The target is BFR57_06410, a small YcgL domain-containing protein from the Idiomarinaceae; the sequence used here may be one domain of it. The site is a patch of strands, loops and short helical stretches with both charged and hydrophobic side chains, and the binder is a nanobody. A structure prediction model produced every structure and outcome below, and none was measured.

Target sequence: MLCDVFKSSKKSDTYLYLPLGSEFDELPEALVNHFGTPQKIMTINLDKRDQLARISVEELKQHLVEPGYYLQLPPQQESML

Starting nanobody: QVQLVESGGGVVQPGRSLRLSCAASGSTLKIIVMGWYRQAPGKQRELVASINLLTGRKNYADSVKGRFTISRDNSKNTMYLQMNSLKPEDTAVYYCYAKAYREISDDVVEYFDYWGQGTQVTVSS

Backbone model:
Amino acid sequence: MLCDVFKSSKKSDTYLYLPLGSEFDELPEALVNHFGTPQKIMTINLDKRDQLARISVEELKQHLVEPGYYLQLPPQQESML
Amino acid sequence: QVQLVESGGGVVQPGRSLRLSCAASGSTLKIIVMGWYRQAPGKQRELVASINLLTGRKNYADSVKGRFTISRDNSKNTMYLQMNSLKPEDTAVYYCYAKAYREISDDVVEYFDYWGQGTQVTVSS
């Protein structure tokens, strides 16, 4: 499964993952308005990986099937362990 | 190259049903979306329904939700649009559509759009 990755124009460190061929304007209106103009930064072949930095490929694929996107928000600051 | 051939259009009375078919043939480019668009006289071409072939997700225009159903028969390489409860405002030329891609590099793809010739649907008393 191929996936497009977009960066938000309005929100720092905020990314949107869409299945290849999905259009940004098919998404919920609230998400589109909040995310702003998307900037495509890459395409990922999910069949070549098991893990991304913050999500497993299996979990990401589930989101791309339902609800049809994955919204990655900025990580919260955490104390050193 | 992809070739798309629509069939099943016609003239029907309001409240009746039609089923459109789209047969895809030609090149084996990687098709990722198939769908239906329509264009009424003096209006812009609009999406009616689509299927993302990677995920199986379907998308419908608000004006047709609950009345139209898009489906695909992989064994026949054919896509269908079941149009129920037809209204005069559904009168348009309906186009079969396919989006394909090719990989240019590991992180870059190029998209290609393919269109059928269109089939007329007329809903009139």
């Amino acid at each position: 499964m191929l996936c497009d990755v977009f960066k938000s124009s309005k929100k720092s460190d905020t990314y949107l993952y869409l299945p290849l061929g999905s259009e940004f304007d098919e998404l919920p209106e609230a998400l589109v308005n909040h995310f702003g103009t998307p900037q495509k930064i890459m395409t990922i072949n999910l069949d070549k990986r098991d893990q991304l930095a913050r999500i497993s490929v299996e979990e990401l694929k589930q989101h791309l099937v339902e609800p049809g996107y994955y919204l990655q928000l900025p990580p919260q600051q955490e104390s050193m362990l | 190259q992809v070739q798309l051939v629509e069939s099943g259009g016609g003239v029907v009375q309001p409240g009746r049903s039609l089923r459109l078919s789209c047969a895809a043939s030609g090149s084996t480019l990687k098709i990722i979306v198939m769908g239906w668009y329509r264009q009424a006289p003096g209006k812009q071409r609009e999406l009616v329904a689509s299927i993302n072939l990677l995920t199986g997700r379907k998308n419908y225009a608000d004006s047709v939700k609950g009345r139209f159903t898009i489906s695909r028969d992989n064994s026949k390489n054919t896509m269908y649009l079941q149009m129920n409860s037809l209204k005069p405002e559904d009168t348009a030329v309906y186009y079969c559509y396919a989006k394909a891609y090719r990989e240019i590099s590991d992180d870059v793809v190029e998209y290609f759009d393919y269109w059928g010739q269109g089939t007329q649907v007329t809903v009139s008393s």

Residues are numbered sequentially along each chain, without an antibody numbering scheme. Each variant is compared with the template, the best design so far, and its changes are kept only if it improves on it. The first template is the starting nanobody, which cannot be placed on the target with confidence.

The first variant makes the change Y101N in CDR3, and predicted affinity is lower. An aromatic ring gives way to a small amide, but neither design docks reliably, so contacts cannot explain the drop.

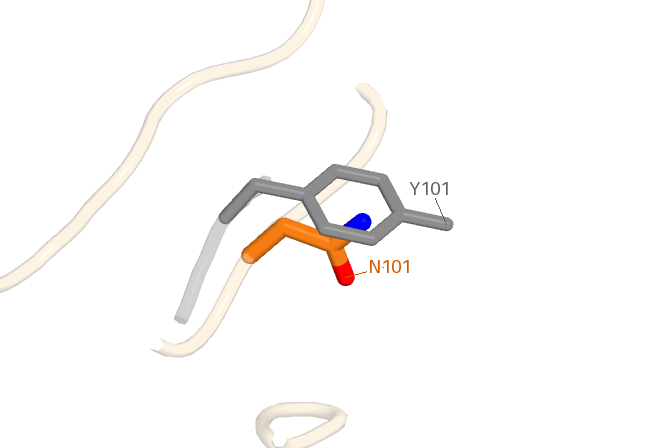
Y101N, with no target residue near enough to draw; close-ups show old side chains in gray, new ones in orange and target residues in blue. Each close-up shows one of several predicted models, with close polar atoms joined by dashes; the text follows the consensus of the predictions, so the two can differ.

Pairing T55Q in CDR2 with K99R in CDR3 is computed to be unfavorable. Both side chains grow, and the binding mode remains too uncertain to say why that hurts.

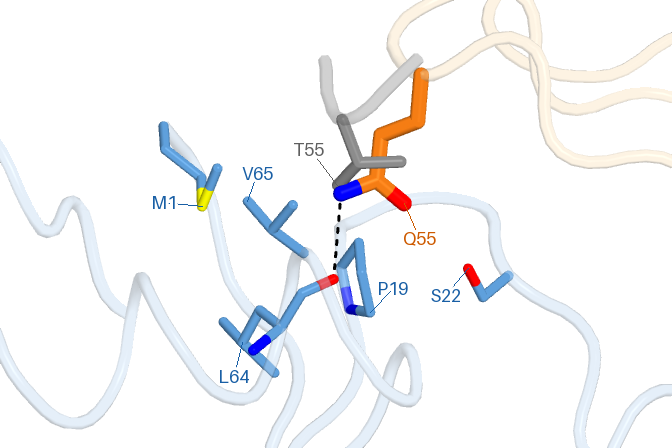
T55Q with target residues M1, P19, S22, L64 and V65.

I32T, in CDR1, leaves predicted affinity about the same. The smaller, more polar threonine does not settle the nanobody on the target.

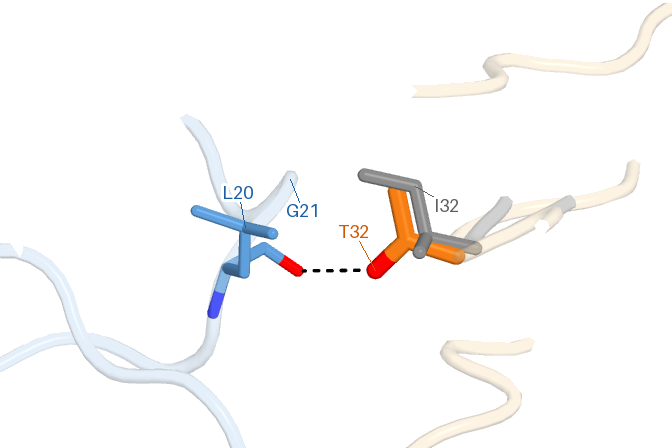
I32T with target residues L20 and G21.

Y111R, in CDR3, makes predicted affinity far higher and gives a credible complex. The arginine forms a salt bridge with the target's D4 and a hydrogen bond to its T43. Its long reach and branched, charged tip seem to anchor the loop, despite the like charge of the target's K40 nearby. This variant becomes the template.

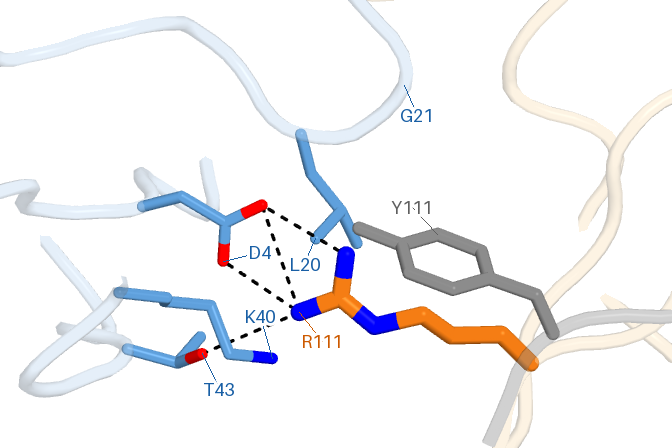
Y111R with target residues D4, L20, G21, K40 and T43.

For L54F with R57K, both in CDR2, the predicted effect is negative. The phenylalanine extends the leucine's contact with target L20 to M1 and L2. The lysine keeps a hydrogen bond to the backbone of target P67, but loses the arginine's salt bridge with E66, its bond to the V65 backbone and its fit against P67 and G68. Binder N52 also lets go of target S22. Either change could be responsible.

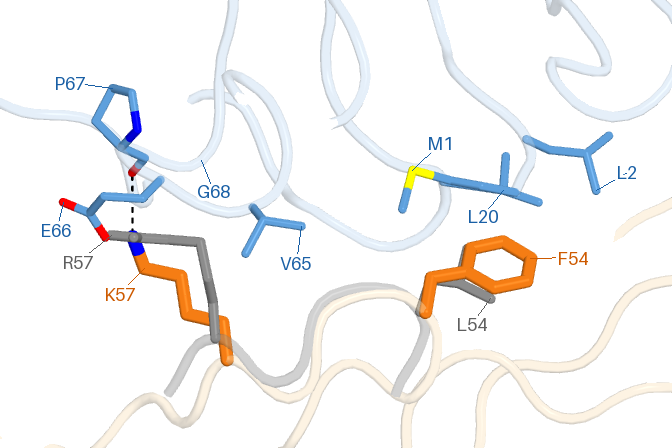
L54F and R57K with target residues M1, L2, L20 and V65 to G68.

N52K, in CDR2, lowers predicted affinity. The asparagine hydrogen-bonds to the target's S22 and L20 backbone, whereas the lysine lies along G21 and S22 and forms a salt bridge with E26. Binder N59 and K99 lose contacts too. A new charge pair is apparently poor payment for short, well-placed hydrogen bonds.

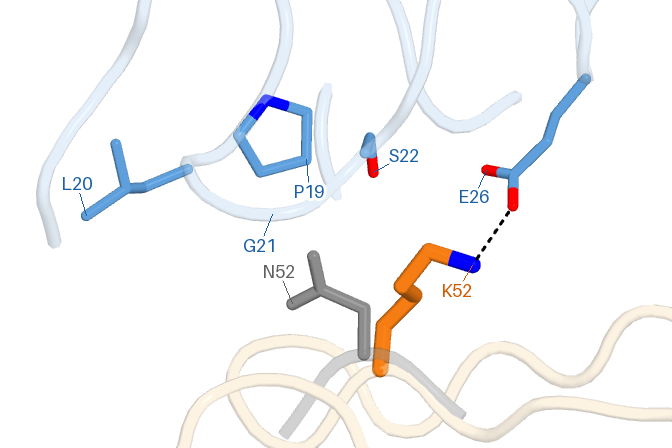
N52K with target residues P19 to S22 and E26.

With L54Q and N59H in CDR2, predicted affinity is higher. The glutamine trades the leucine's contact with target L20 for one with M1 and a hydrogen bond to the L2 backbone. The histidine rests against target E26, as the asparagine did. The new bond is a plausible reason, though the changes are not tested separately, and both enter the template.

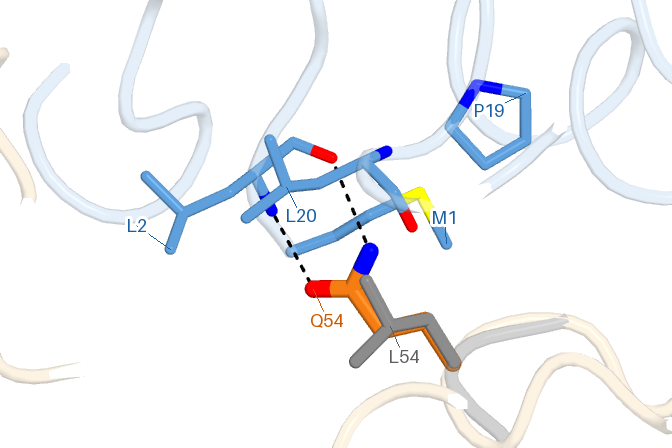
L54Q with target residues M1, L2, P19 and L20.

The CDR3 pair Y101V and D106Y is computed to be unfavorable. Valine only grazes the target's L2 and L20, which the tyrosine covered. At 106, the new tyrosine stays against target K48 and hydrogen-bonds to R49, but the backbone bond to N45 goes. Binder Q54 and E103 gain contacts, while K99 loses its salt bridge with target E23.

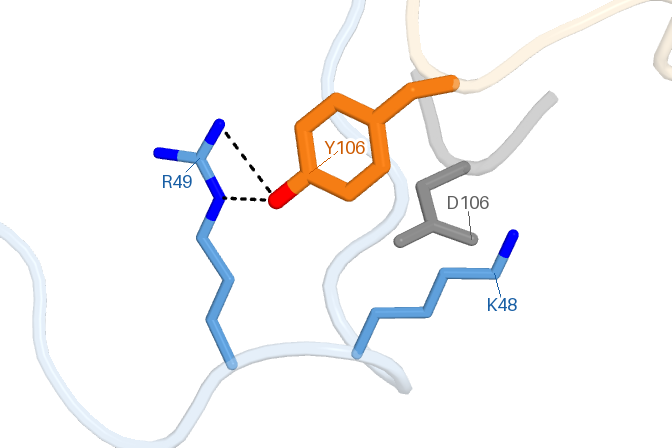
D106Y with target residues K48 and R49.

R111K keeps the positive charge, and its predicted effect is negative. The lysine still pairs with target D4, still sits near K40 and also touches L20, but the hydrogen bond to T43 is gone. Arginine's ability to serve D4 and T43 at once probably matters.

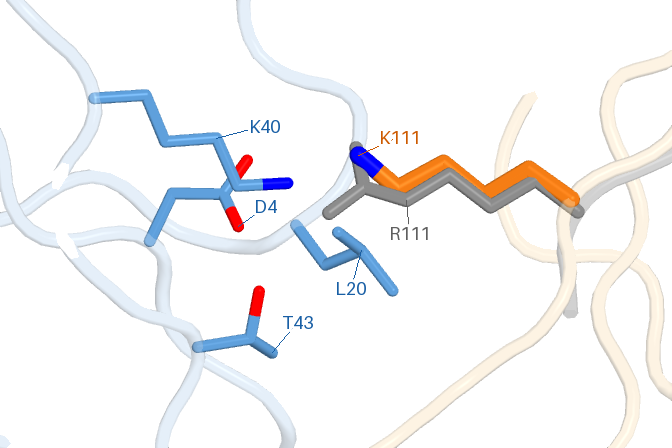
R111K with target residues D4, L20, K40 and T43.

V33G, in CDR1, raises predicted affinity. The valine pressed against target G21, which the glycine hardly reaches. Binder I32 now meets G21 and framework Y37 hydrogen-bonds to target E23, although R57 loses its bond to the V65 backbone and Y101 leaves L20. Removing the side chain may let this target loop settle closer. The change joins the template.

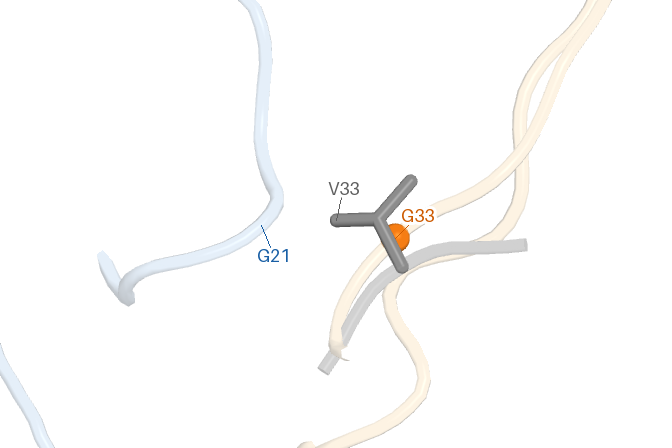
V33G with target residue G21.

Combining R57K with Y101V is neutral for predicted affinity. This time the lysine keeps the salt bridge with target E66 and the fit against P67 and G68, losing only the P67 backbone bond. The valine again makes just glancing contact with L2 and L20. This hints that L54F and D106Y were the costly changes earlier, though the template has since changed.

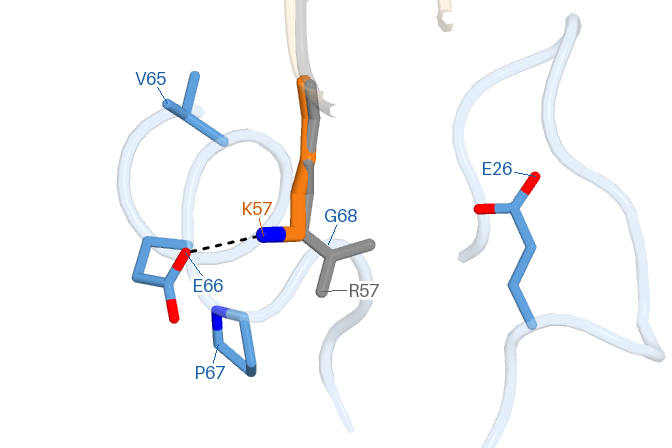
R57K with target residues E26 and V65 to G68.

H59K with K99S gives far lower predicted affinity. The new lysine stays against target E26 and adds a salt bridge with D25. The serine, however, is too short to replace K99, which lay over target G21 and paired with E23. Binder Y37 loses E23 as well, and I32 loses G21. The abandoned E23 is a likely cause.

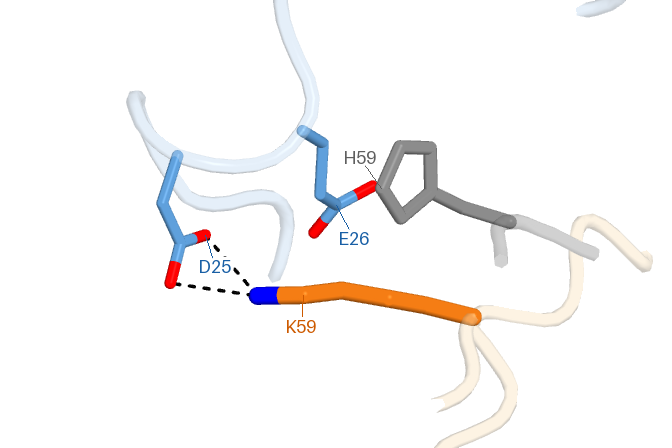
H59K with target residues D25 and E26.

Reverting with R111Y is computed to be strongly unfavorable. The tyrosine hydrogen-bonds to target D4 and touches L20, but has neither the salt bridge nor the bond to T43. Across the interface, binder Y97 replaces Y37 at target E23. Of the three residues tried at 111, only arginine offers both the charge and the T43 bond.

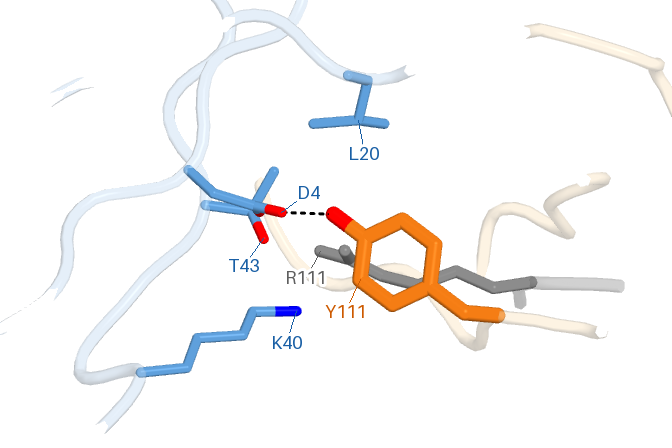
R111Y with target residues D4, L20, K40 and T43.

For S50Y with N52E in CDR2, the predicted effect is strongly negative. The serine's hydrogen bond to target E26 gives way to one from the tyrosine to the G21 backbone. The glutamate holds target S22 but loses the L20 backbone, and binder Y37 parts from E23 and D25. Added bulk and negative charge may both be unwelcome beside this acidic stretch.

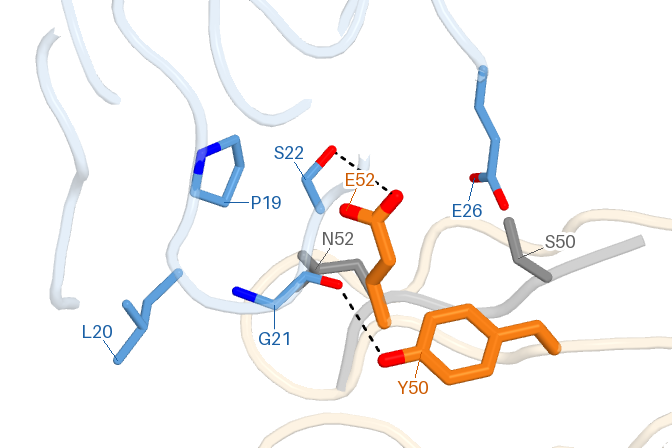
S50Y and N52E with target residues P19 to S22 and E26.

Predicted affinity is far lower with K99Q and D107H in CDR3. The glutamine only brushes target G21 and E23, and binder Y37 again loses E23. The histidine gives up the aspartate's salt bridge with target R49 and its hydrogen bond to the N45 backbone. Each change removes a charge pair, so the blame cannot be divided.

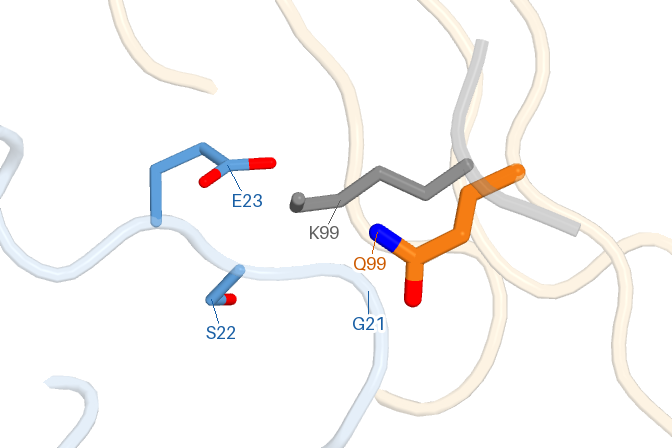
K99Q with target residues G21, S22 and E23.

Q54L with D107G is computed to be strongly unfavorable, and the nanobody no longer docks convincingly. Leucine cannot make the glutamine's hydrogen bonds to the backbone of target L2 and L20, and glycine cannot pair with R49. An earlier template docked with L54, which casts suspicion on D107G without isolating it.

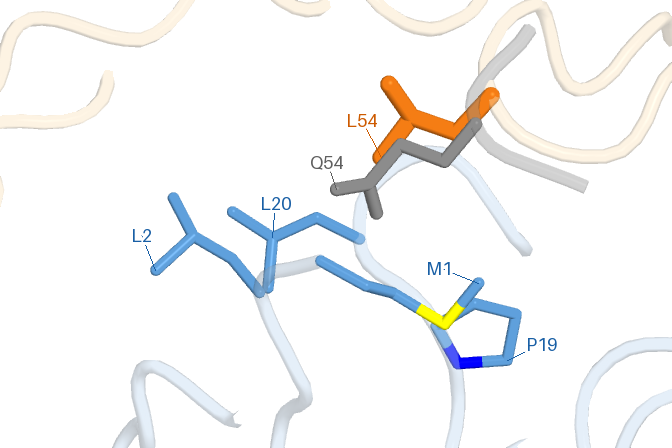
Q54L with target residues M1, L2, P19 and L20.

I32G in CDR1 with I51D in CDR2 makes predicted affinity higher. The glycine largely gives up the isoleucine's contact with target L20 and G21, and the aspartate has no lasting contact where I51 skimmed G21. Binder Y101 regains L20 and E103 meets L2, while N52 and R111 slip off G21 and L20 respectively. The contacts do not clearly explain the gain, and both changes are kept.

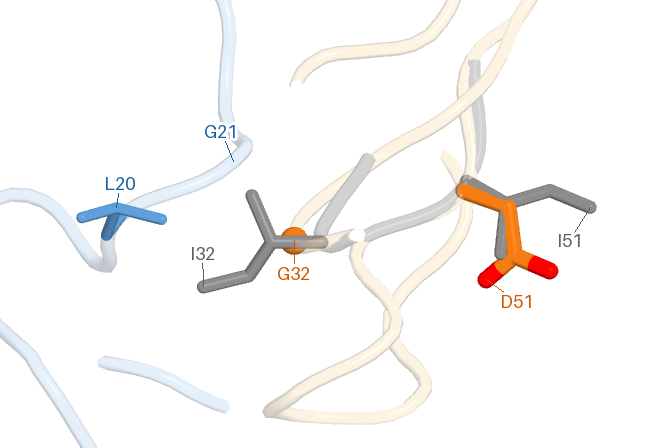
I32G and I51D with target residues L20 and G21.

That variant is the best overall, carrying I32G, V33G, I51D, L54Q, N59H and Y111R. Its interface is modelled with confidence, and its predicted affinity is far higher than at the start.

Final nanobody: QVQLVESGGGVVQPGRSLRLSCAASGSTLKIGGMGWYRQAPGKQRELVASDNLQTGRKHYADSVKGRFTISRDNSKNTMYLQMNSLKPEDTAVYYCYAKAYREISDDVVERFDYWGQGTQVTVSS

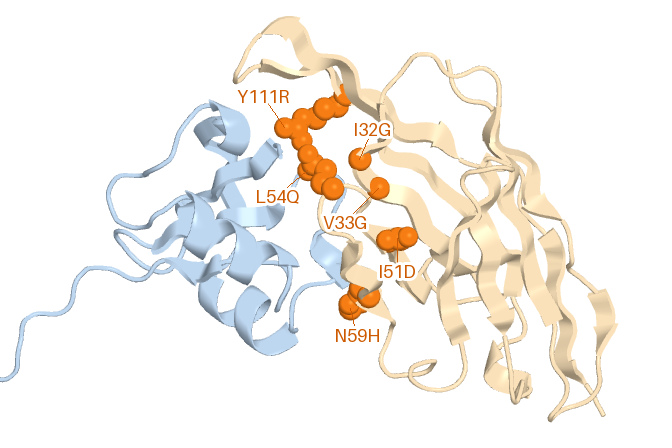
The final complex, with the target in pale blue, the binder in pale orange and side chains that differ from the start as orange spheres.

The predictions favor a binder that answers this target's charges in specific places. The clearest case is arginine at 111, engaging target D4 and T43, where lysine and tyrosine both fall short. Variants that alter several positions also point to lysine at 99 for target E23 and aspartate at 107 for R49. A positive residue at 57 meets E66, and lysine there appears tolerable.

Between these charges, the favored binder offers hydrogen bonds: asparagine at 52 to target S22 and the L20 backbone, glutamine at 54 to the L2 and L20 backbones, serine at 50 to E26, and tyrosine at 37 to E23 and D25. Near target G21 it leaves room, with glycine at 33 and perhaps 32. The predictions argue against crowding that loop, putting long charged residues at 52, or giving up an established interaction for a new salt bridge elsewhere.